# Editing a nanobody against a Companilactobacillus N-acetyltransferase

The starting design was a 123-residue nanobody (VHH) with no reliable predicted position on its target, an N-acetyltransferase from Companilactobacillus. All structures and binding effects described here were computed with a model rather than measured.

Target sequence: MELNHEDGRFYLEDNGKTIGELTYSKVEDNVISLDYTYVDEAYRGQGLAGRLFNAVVDFSDLKGLKIVPVCEYAKAAFENRPEIRFLLTENYQKLLKGEK

Starting nanobody: QVQLVESGGGLVQPGGSLRLSCAASGFTSGRIYNTWVRQAPGKGPEWIATIGILGTKYYDDSTKGRFTISRDNAKNTLYLQMTSLKPEDTALYYCAKLLYRNGRFRASGIAYRGPGTQVTVSS

Folding the sequences together gives this model.
């Protein structure tokens, strides 16, 4: 399975068929929102959503971008992995800690 | 303090292979050094490859398909497997933390504290 990237989207292909994707949007010059994560039902249980998530997080870290998780997969992933929360926007980090 | 020790360089004939290592110490996490950079005499630093903290790999077009970056998190060690080496690959190779600024890659000052490892490709 091949991991591919285009502006606003990471996606996985299997023999030319798109089987999963994660989409993101630029919300500020240095901030992206993680909007949508999908994996074809036939391909679930193989950690593919995690591969898409890891790719966008690594992309963000390398580009100096901060993240606002919007889709439920991304929200849960940052809640379960404190070691990458430094990539969240400051406002979102405060929200997770119950701060204003 | 951070200490980086690059190793695995040497003299090799064109078409040969080398595996470079970069061992990091003095960090709570050595994963922040994630990039190979090379510098030939009289030239600026050239980005080669980066591995993200979550394992995504990126390569410069000139070495794509010939070089493979990897990391052993248990040993806190970054690797560069080089194959099909060419004379133009001759350079001093360093590990670095990649800084992306104004559309340009820029090596961290910490990455240039080690001696680097020399790769020389010559008949």
């Amino acid at each position: 399975m091949e991991l591919n990237h285009e502006d606003g989207r990471f996606y996985l292909e299997d023999n030319g068929k798109t089987i999963g994707e994660l989409t993101y949007s630029k919300v500020e010059d240095n901030v992206i929102s993680l909007d949508y994560t999908y994996v074809d039902e036939a391909y679930r249980g193989q950690g593919l959503a995690g591969r898409l998530f890891n790719a966008v997080v690594d992309f963000s870290d390398l580009k100096g971008l901060k993240i606002v998780p919007v889709c439920e997969y991304a929200k849960a992933a940052f809640e379960n992995r404190p070691e990458i929360r430094f990539l969240l926007t400051e406002n979102y980090q405060k929200l997770l800690k119950g701060e204003k | 303090q951070v200490q980086l020790v690059e190793s695995g360089g040497g003299l090799v004939q064109p078409g040969g292979s080398l595996r470079l290592s970069c061992a990091a110490s003095g960090f709570t996490s050595g994963r922040i050094y994630n990039t190979w950079v090379r510098q030939a005499p009289g030239k600026g630093p050239e980005w080669i490859a980066t591995i993200g903290i979550l394992g995504t790999k990126y390569y410069d077009d000139s070495t794509k398909g010939r070089f493979t970056i990897s990391r052993d998190n248990a040993k806190n060690t970054l690797y560069l497997q080089m194959t099909s080496l060419k004379p133009e690959d001759t350079a001093l190779y360093y590990c670095a933390k990649l800084l992306y600024r104004n559309g340009r890659f820029r090596a961290s000052g910490i990455a240039y504290r080690g001696p680097g490892t020399q790769v020389t490709v010559s008949s």

Residues are numbered sequentially along each chain, without an antibody numbering scheme. Each mutant was built from, and compared with, the best design up to that point, called the current lead.

## Y58F+Y100L

The first mutant combined Y58F in CDR2 with Y100L in CDR3, and it came out far ahead of the start in the prediction. The nanobody now had a defined position against a helical stretch of the target. Its F58 rested on target D58, F59 and L62, and its L100 on target L62 and K63.

Both edits removed a hydroxyl group and left a hydrocarbon side chain, which plausibly suited the nonpolar surface of target F59 and L62. This comparison could not divide the credit between them. Both were carried forward in the current lead.

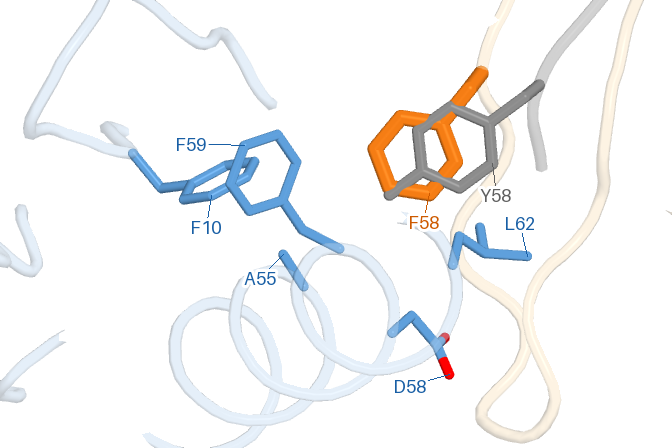
Y58F near target D58, F59 and L62, with the old side chain in gray, the new one in orange and target residues in blue. These views use one predicted model apiece and draw its polar contacts as dashes; the description keeps to bonds found in a majority of the models.

## G52Y+F105I

With G52Y in CDR2 and F105I in CDR3, the modelled interaction got much weaker. Binder G52 had only grazed target D58, and binder F105 had made no lasting contact, yet the mutant could not be placed reliably. A residue can matter for the room it leaves or the loop shape it supports, so either edit could have been responsible. Neither was kept.

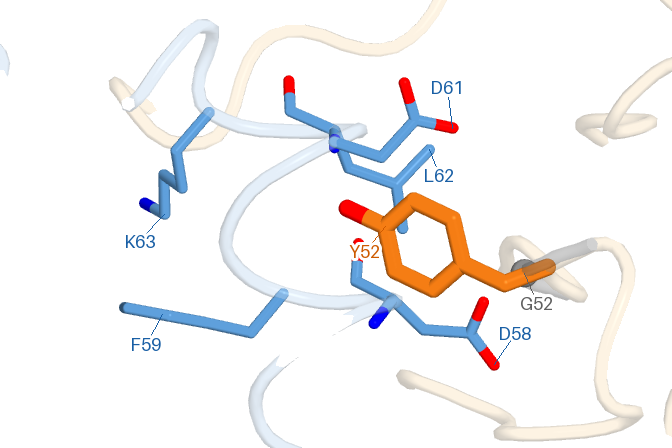
G52Y, overlaid on the earlier pose, with target D58, D61 and L62.

## L54D+R104I

The calculation strongly disfavored the pairing of L54D in CDR2 with R104I in CDR3. Binder L54 had lain against target N54, V57 and D58, with its backbone hydrogen-bonded to that aspartate, while binder R104 had no regular partner on the target. The mutant had no dependable binding mode. Putting a carboxylate beside nonpolar V57 and acidic D58 of the target was a likely cause, though R104I may have contributed.

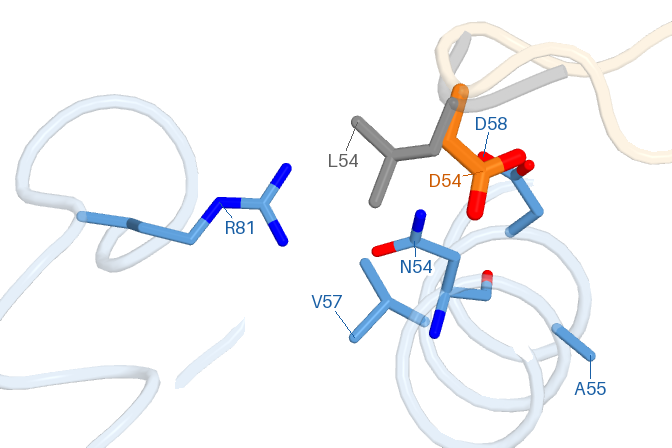
L54D, overlaid on the earlier pose, with target N54, V57 and D58.

## G52Y

On its own, G52Y fell far behind the current lead in the prediction. The glycine's light contact with target D58 gave way to a complex with no settled arrangement, so this edit was damaging even without F105I. Glycine takes up little space and allows unusual backbone angles. Tyrosine probably crowded the site or reshaped the adjoining CDR2 backbone, which bonded to target D58.

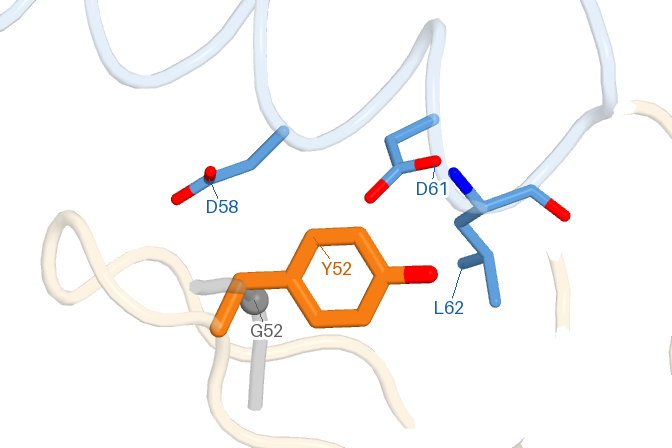
G52Y beside target D58, D61 and L62.

## G52Y+L54F

Combining G52Y with L54F, also in CDR2, made the modelled interaction far weaker. No trustworthy placement remained to show whether phenylalanine could take over the leucine's contacts with target N54, V57 and D58. Because G52Y alone had caused a similar loss, the mutant said little about L54F.

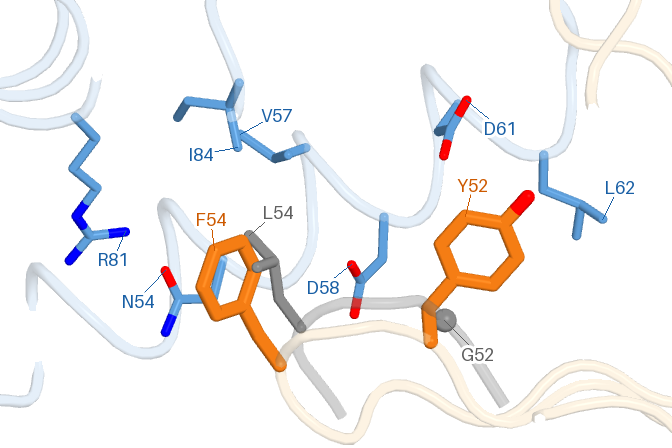
L54F and G52Y among target N54, V57, D58, L62 and I84.

## L54T+G55E

The adjacent CDR2 edits L54T+G55E were heavily disfavored by the calculation. In the current lead, binder L54 and G55 both made backbone hydrogen bonds to target D58, whereas the mutant lacked a clear position. Threonine offered less nonpolar surface than leucine, and glutamate replaced a flexible glycine with a negative charge near the target aspartate. Either could have upset the loop's fit.

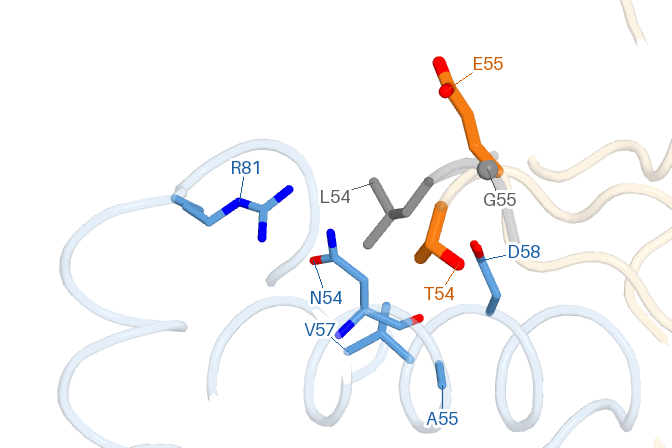
L54T and G55E, overlaid on the earlier pose, with target N54, V57 and D58.

## F58H

The single CDR2 edit F58H came out far behind in the prediction. Binder F58 had covered target D58, F59 and L62, and with histidine there the nanobody's placement became uncertain. Histidine is also a flat ring, but a smaller and more polar one. The result suggested that this patch needed a hydrophobic surface, and F58 stayed.

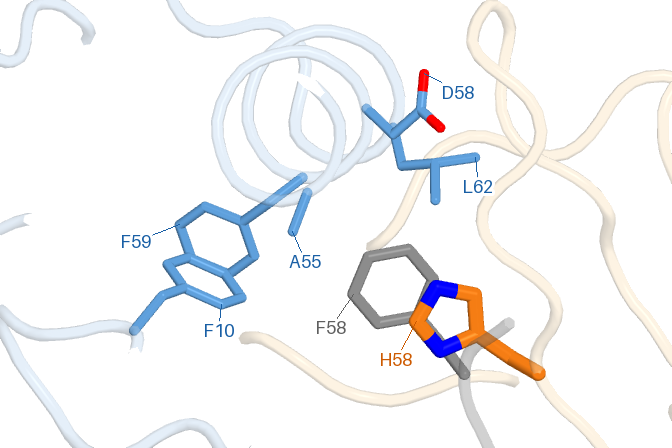
F58H facing target D58, F59 and L62.

## I32A+L100S

I32A in CDR1 and L100S in CDR3 together left the modelled interaction about unchanged. Binder position 32 had no persistent target contact before or after. At position 100, serine gave up the leucine's packing against target L62 and K63 at no evident cost, which suggested that this packing contributed little. With nothing gained, the current lead was retained.

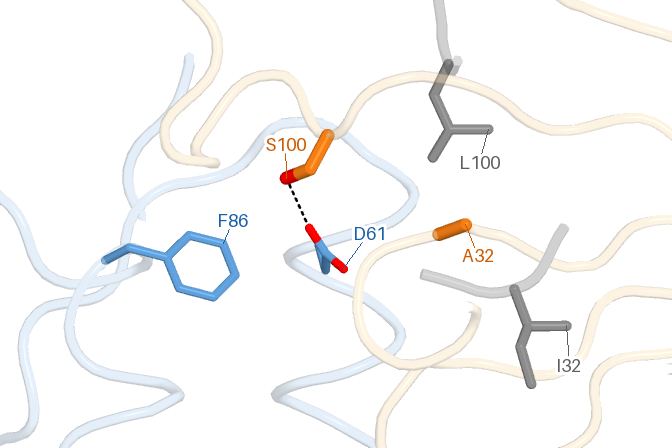
L100S and I32A with target D61 and F86, the old binder overlaid on the new pose.

## L100E

L100E, in CDR3, came out roughly level with the current lead in the prediction. Glutamate only brushed target L62, K63 and G64, where leucine had rested against L62 and K63. It formed no salt bridge with that lysine, despite the opposite charges. Leucine was kept, but the position appeared tolerant: a visible contact need not be an important one.

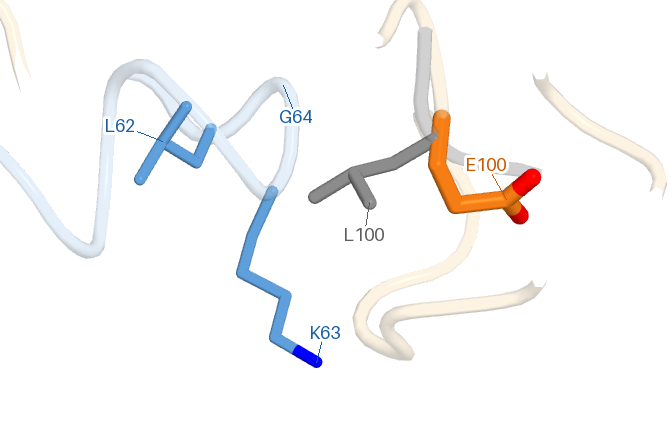
L100E next to target L62, K63 and G64.

## Y33A+L54F

The modelled interaction got stronger with Y33A in CDR1 and L54F in CDR2. Binder F54 preserved the leucine's contacts with target N54, V57 and D58, including the backbone hydrogen bond, and also reached target I84. Binder position 33 had no stable target contact in either form. Elsewhere, binder T56 lost a hydrogen bond to the backbone of target N54.

The larger ring's reach across a nonpolar patch was a plausible source of the gain, although an indirect effect of Y33A could not be excluded. Both edits entered the current lead. L54F had earlier been discarded along with G52Y, a reminder that a poor pair does not condemn each member.

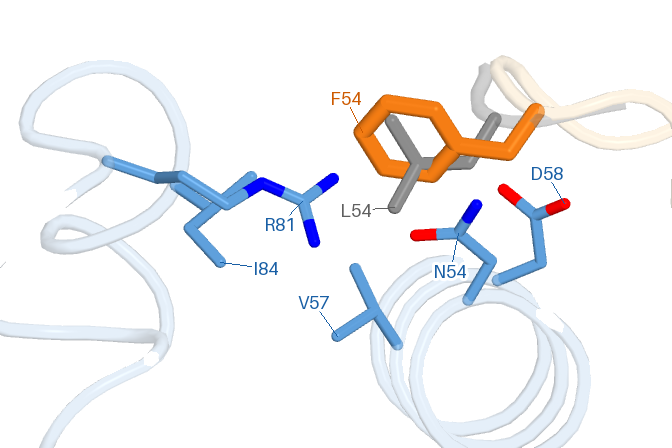
L54F with target N54, V57, D58 and I84.

## G52Y+G103R

Replacing glycines in CDR2 and CDR3, as G52Y+G103R, put the mutant far behind in the prediction. Binder G52 had lightly touched target D58, and binder G103 had shared a backbone-to-backbone hydrogen bond with target K63. No well-defined complex remained. The earlier behavior of G52Y could account for this, leaving the effect of G103R unresolved.

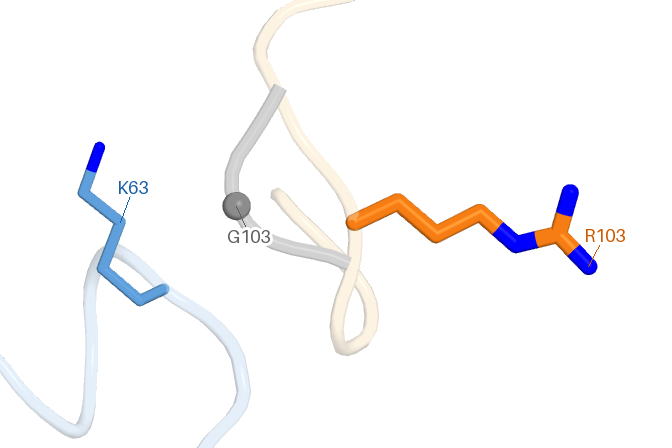
G103R, overlaid on the earlier pose, with target K63.

## I53Y+F54T

The CDR2 pair I53Y+F54T greatly weakened the modelled interaction. Both original residues had bonded to target D58 through their backbones, and binder F54 had spread over target N54, V57, D58 and I84. The mutant could not be positioned with confidence. Threonine was probably too small and polar to replace the ring, but here, as before, it came with a second edit that might have disturbed the loop.

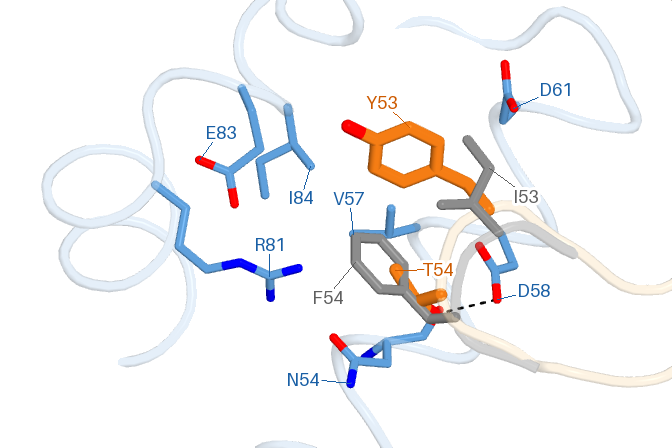
F54T and I53Y near target V57, D58, D61 and I84.

## F58Y

F58Y restored the starting tyrosine in CDR2 and was strongly disfavored by the calculation. Phenylalanine had sat against target D58, F59 and L62, and adding just a hydroxyl left the nanobody without a reliable placement. That group may have clashed with the target or been buried without a hydrogen-bond partner.

The result agreed with F58H, since both more polar rings fared badly. It also isolated half of the first mutant. Given the tolerance at binder position 100, Y58F was probably the main source of that early gain.

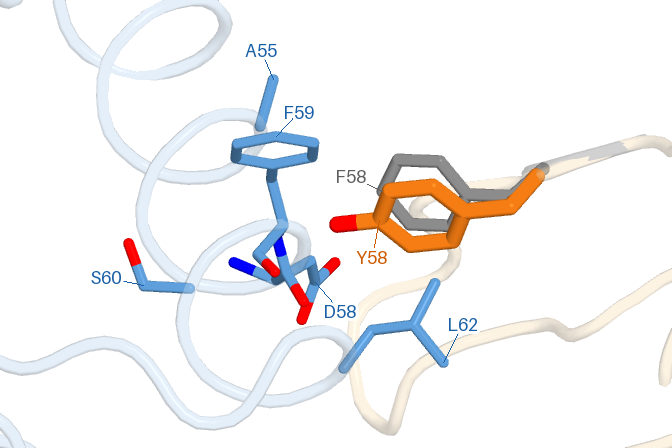
F58Y, overlaid on the earlier pose, with target D58, F59 and L62.

## G52Y+R101F

A mutant carrying G52Y in CDR2 and R101F in CDR3 trailed by a wide margin in the prediction. The old contacts were faint, binder G52 with target D58 and binder R101 with target K63, and the mutant had no convincing binding mode. Every mutant containing G52Y had behaved this way, making it the likelier cause.

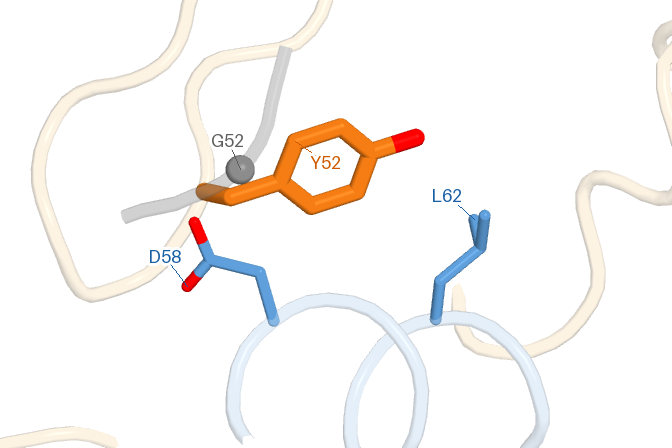
G52Y with target D58 and L62.

## T56F+N102Q

With T56F in CDR2 and N102Q in CDR3, the modelled interaction became much weaker. Binder T56 had nestled against target A55 and D58, hydrogen-bonding to the aspartate through both backbone and side chain. Binder N102 had merely skimmed target N30 and K63. The mutant's position was left undefined. Trading threonine's hydroxyl for a bulky ring seemed the likelier explanation, although the edits were not separated.

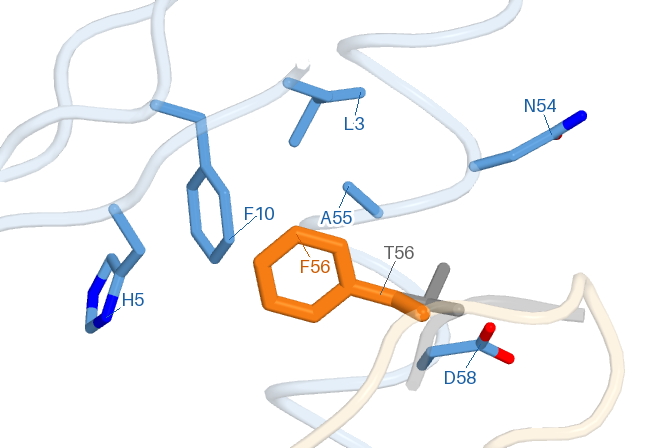
T56F among target L3, F10, A55 and D58.

## L99K+R101F

The CDR3 edits L99K+R101F made no appreciable difference in the prediction. Binder L99 had lacked a consistent target contact, and the new lysine only just reached target D61. Meanwhile, F101 lost the arginine's slight contact with target K63. The edits could each have been neutral or could have cancelled, and the current lead stayed as it was.

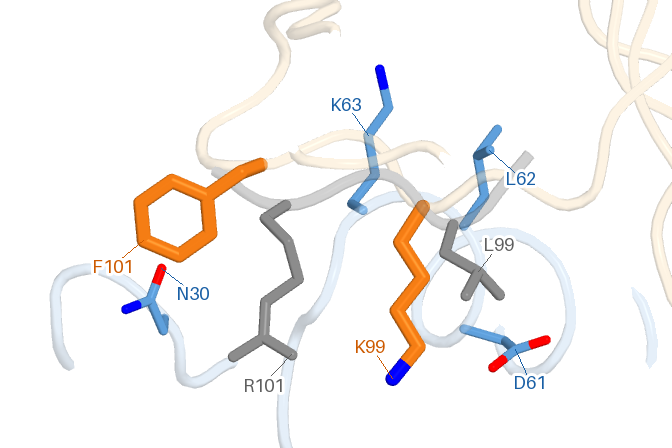
R101F and L99K with target N30, D61, L62 and K63.

## L99K

L99K alone was favored by the calculation. Where leucine had not engaged the target, binder K99 formed a salt bridge with target D61. Lysine's long, flexible side chain brought a positive charge to the carboxylate, which probably explained the gain. The comparison also implied that R101F had offset this benefit in the preceding mutant, perhaps by shifting CDR3. L99K joined the current lead.

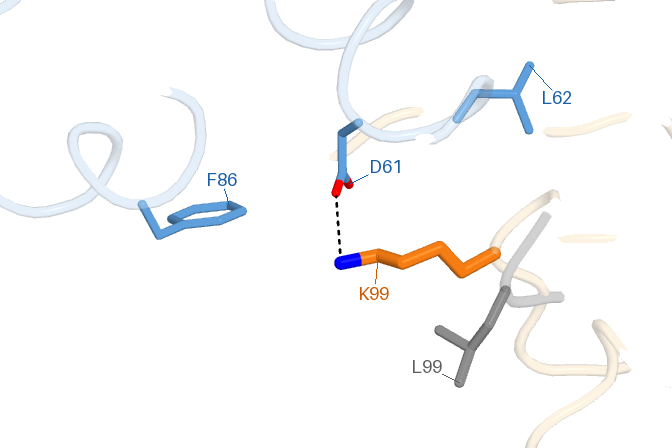
L99K near target D61, L62 and F86.

## R101F+G103R

R101F+G103R, both in CDR3, came out behind in the prediction. Binder R101 had no sustained target contact in the current lead, whereas F101 leaned on target L62 and K63 and made a backbone-to-backbone hydrogen bond with L62. However, binder L100 lost its packing on those same residues, and R103 lost the glycine's light touch on target K63.

The loop appeared to have exchanged one set of contacts for another. Since L100's packing had earlier seemed dispensable, the contacts did not fully explain the decline. Neither edit was kept.

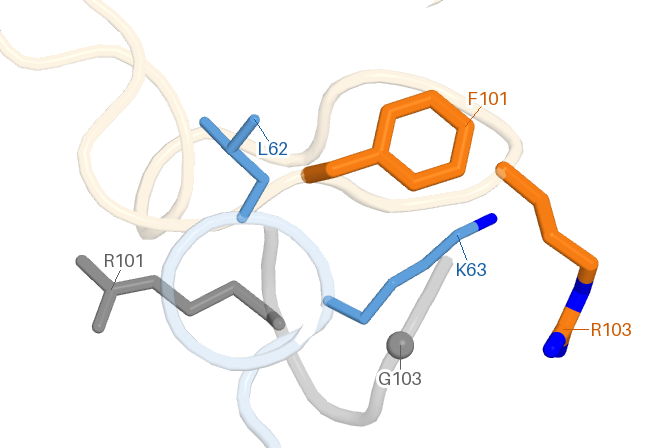
G103R and R101F with target L62 and K63, the old binder overlaid on the new pose.

## The final design: Y33A+L54F+Y58F+L99K+Y100L

The best design overall was the lead obtained by adding L99K. It came out far ahead of the start in the prediction, with a moderately confident modelled interface. Whether it really binds is unknown.

Final nanobody: QVQLVESGGGLVQPGGSLRLSCAASGFTSGRIANTWVRQAPGKGPEWIATIGIFGTKFYDDSTKGRFTISRDNAKNTLYLQMTSLKPEDTALYYCAKLKLRNGRFRASGIAYRGPGTQVTVSS

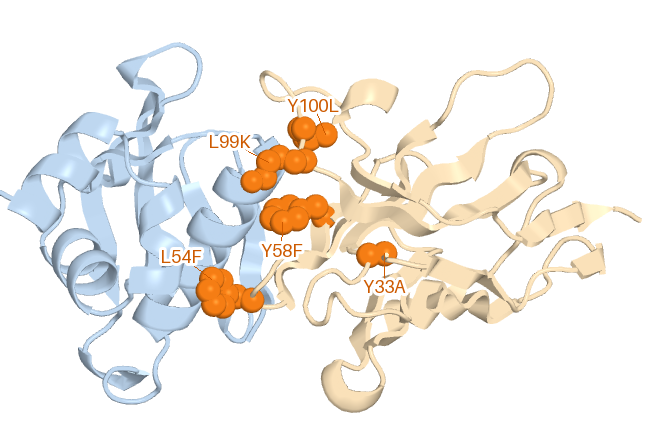
The whole final complex, with the target in pale blue, the binder in pale orange and side chains that differ from the start as orange spheres.

## What this target wants from a binder

The predictions favored a CDR2 loop fitted around target D58, with hydrogen bonds from the backbones of binder I53, F54, G55 and T56 and from the T56 hydroxyl. Hydrophobic side chains flanked this polar center. Binder position 58 did best with phenylalanine against target F59 and L62, and binder T50 also rested on L62. Binder position 54 suited a large nonpolar residue, with phenylalanine reaching target V57 and I84, though its gain was seen only alongside Y33A.

In CDR3, the calculation favored a positive side chain at position 99, where lysine paired with target D61. Binder L100 lay against target L62 and K63 and shared a backbone hydrogen bond with L62, but serine and glutamate were tolerated there.

The clearest things to avoid, each shown by a single edit, were tyrosine in place of binder G52 and histidine or tyrosine in place of binder F58. R101F appeared to erase the predicted benefit of K99. Paired edits argued, less conclusively, against small polar or acidic residues at binder position 54, an acid at 55 and bulky rings at 53 or 56.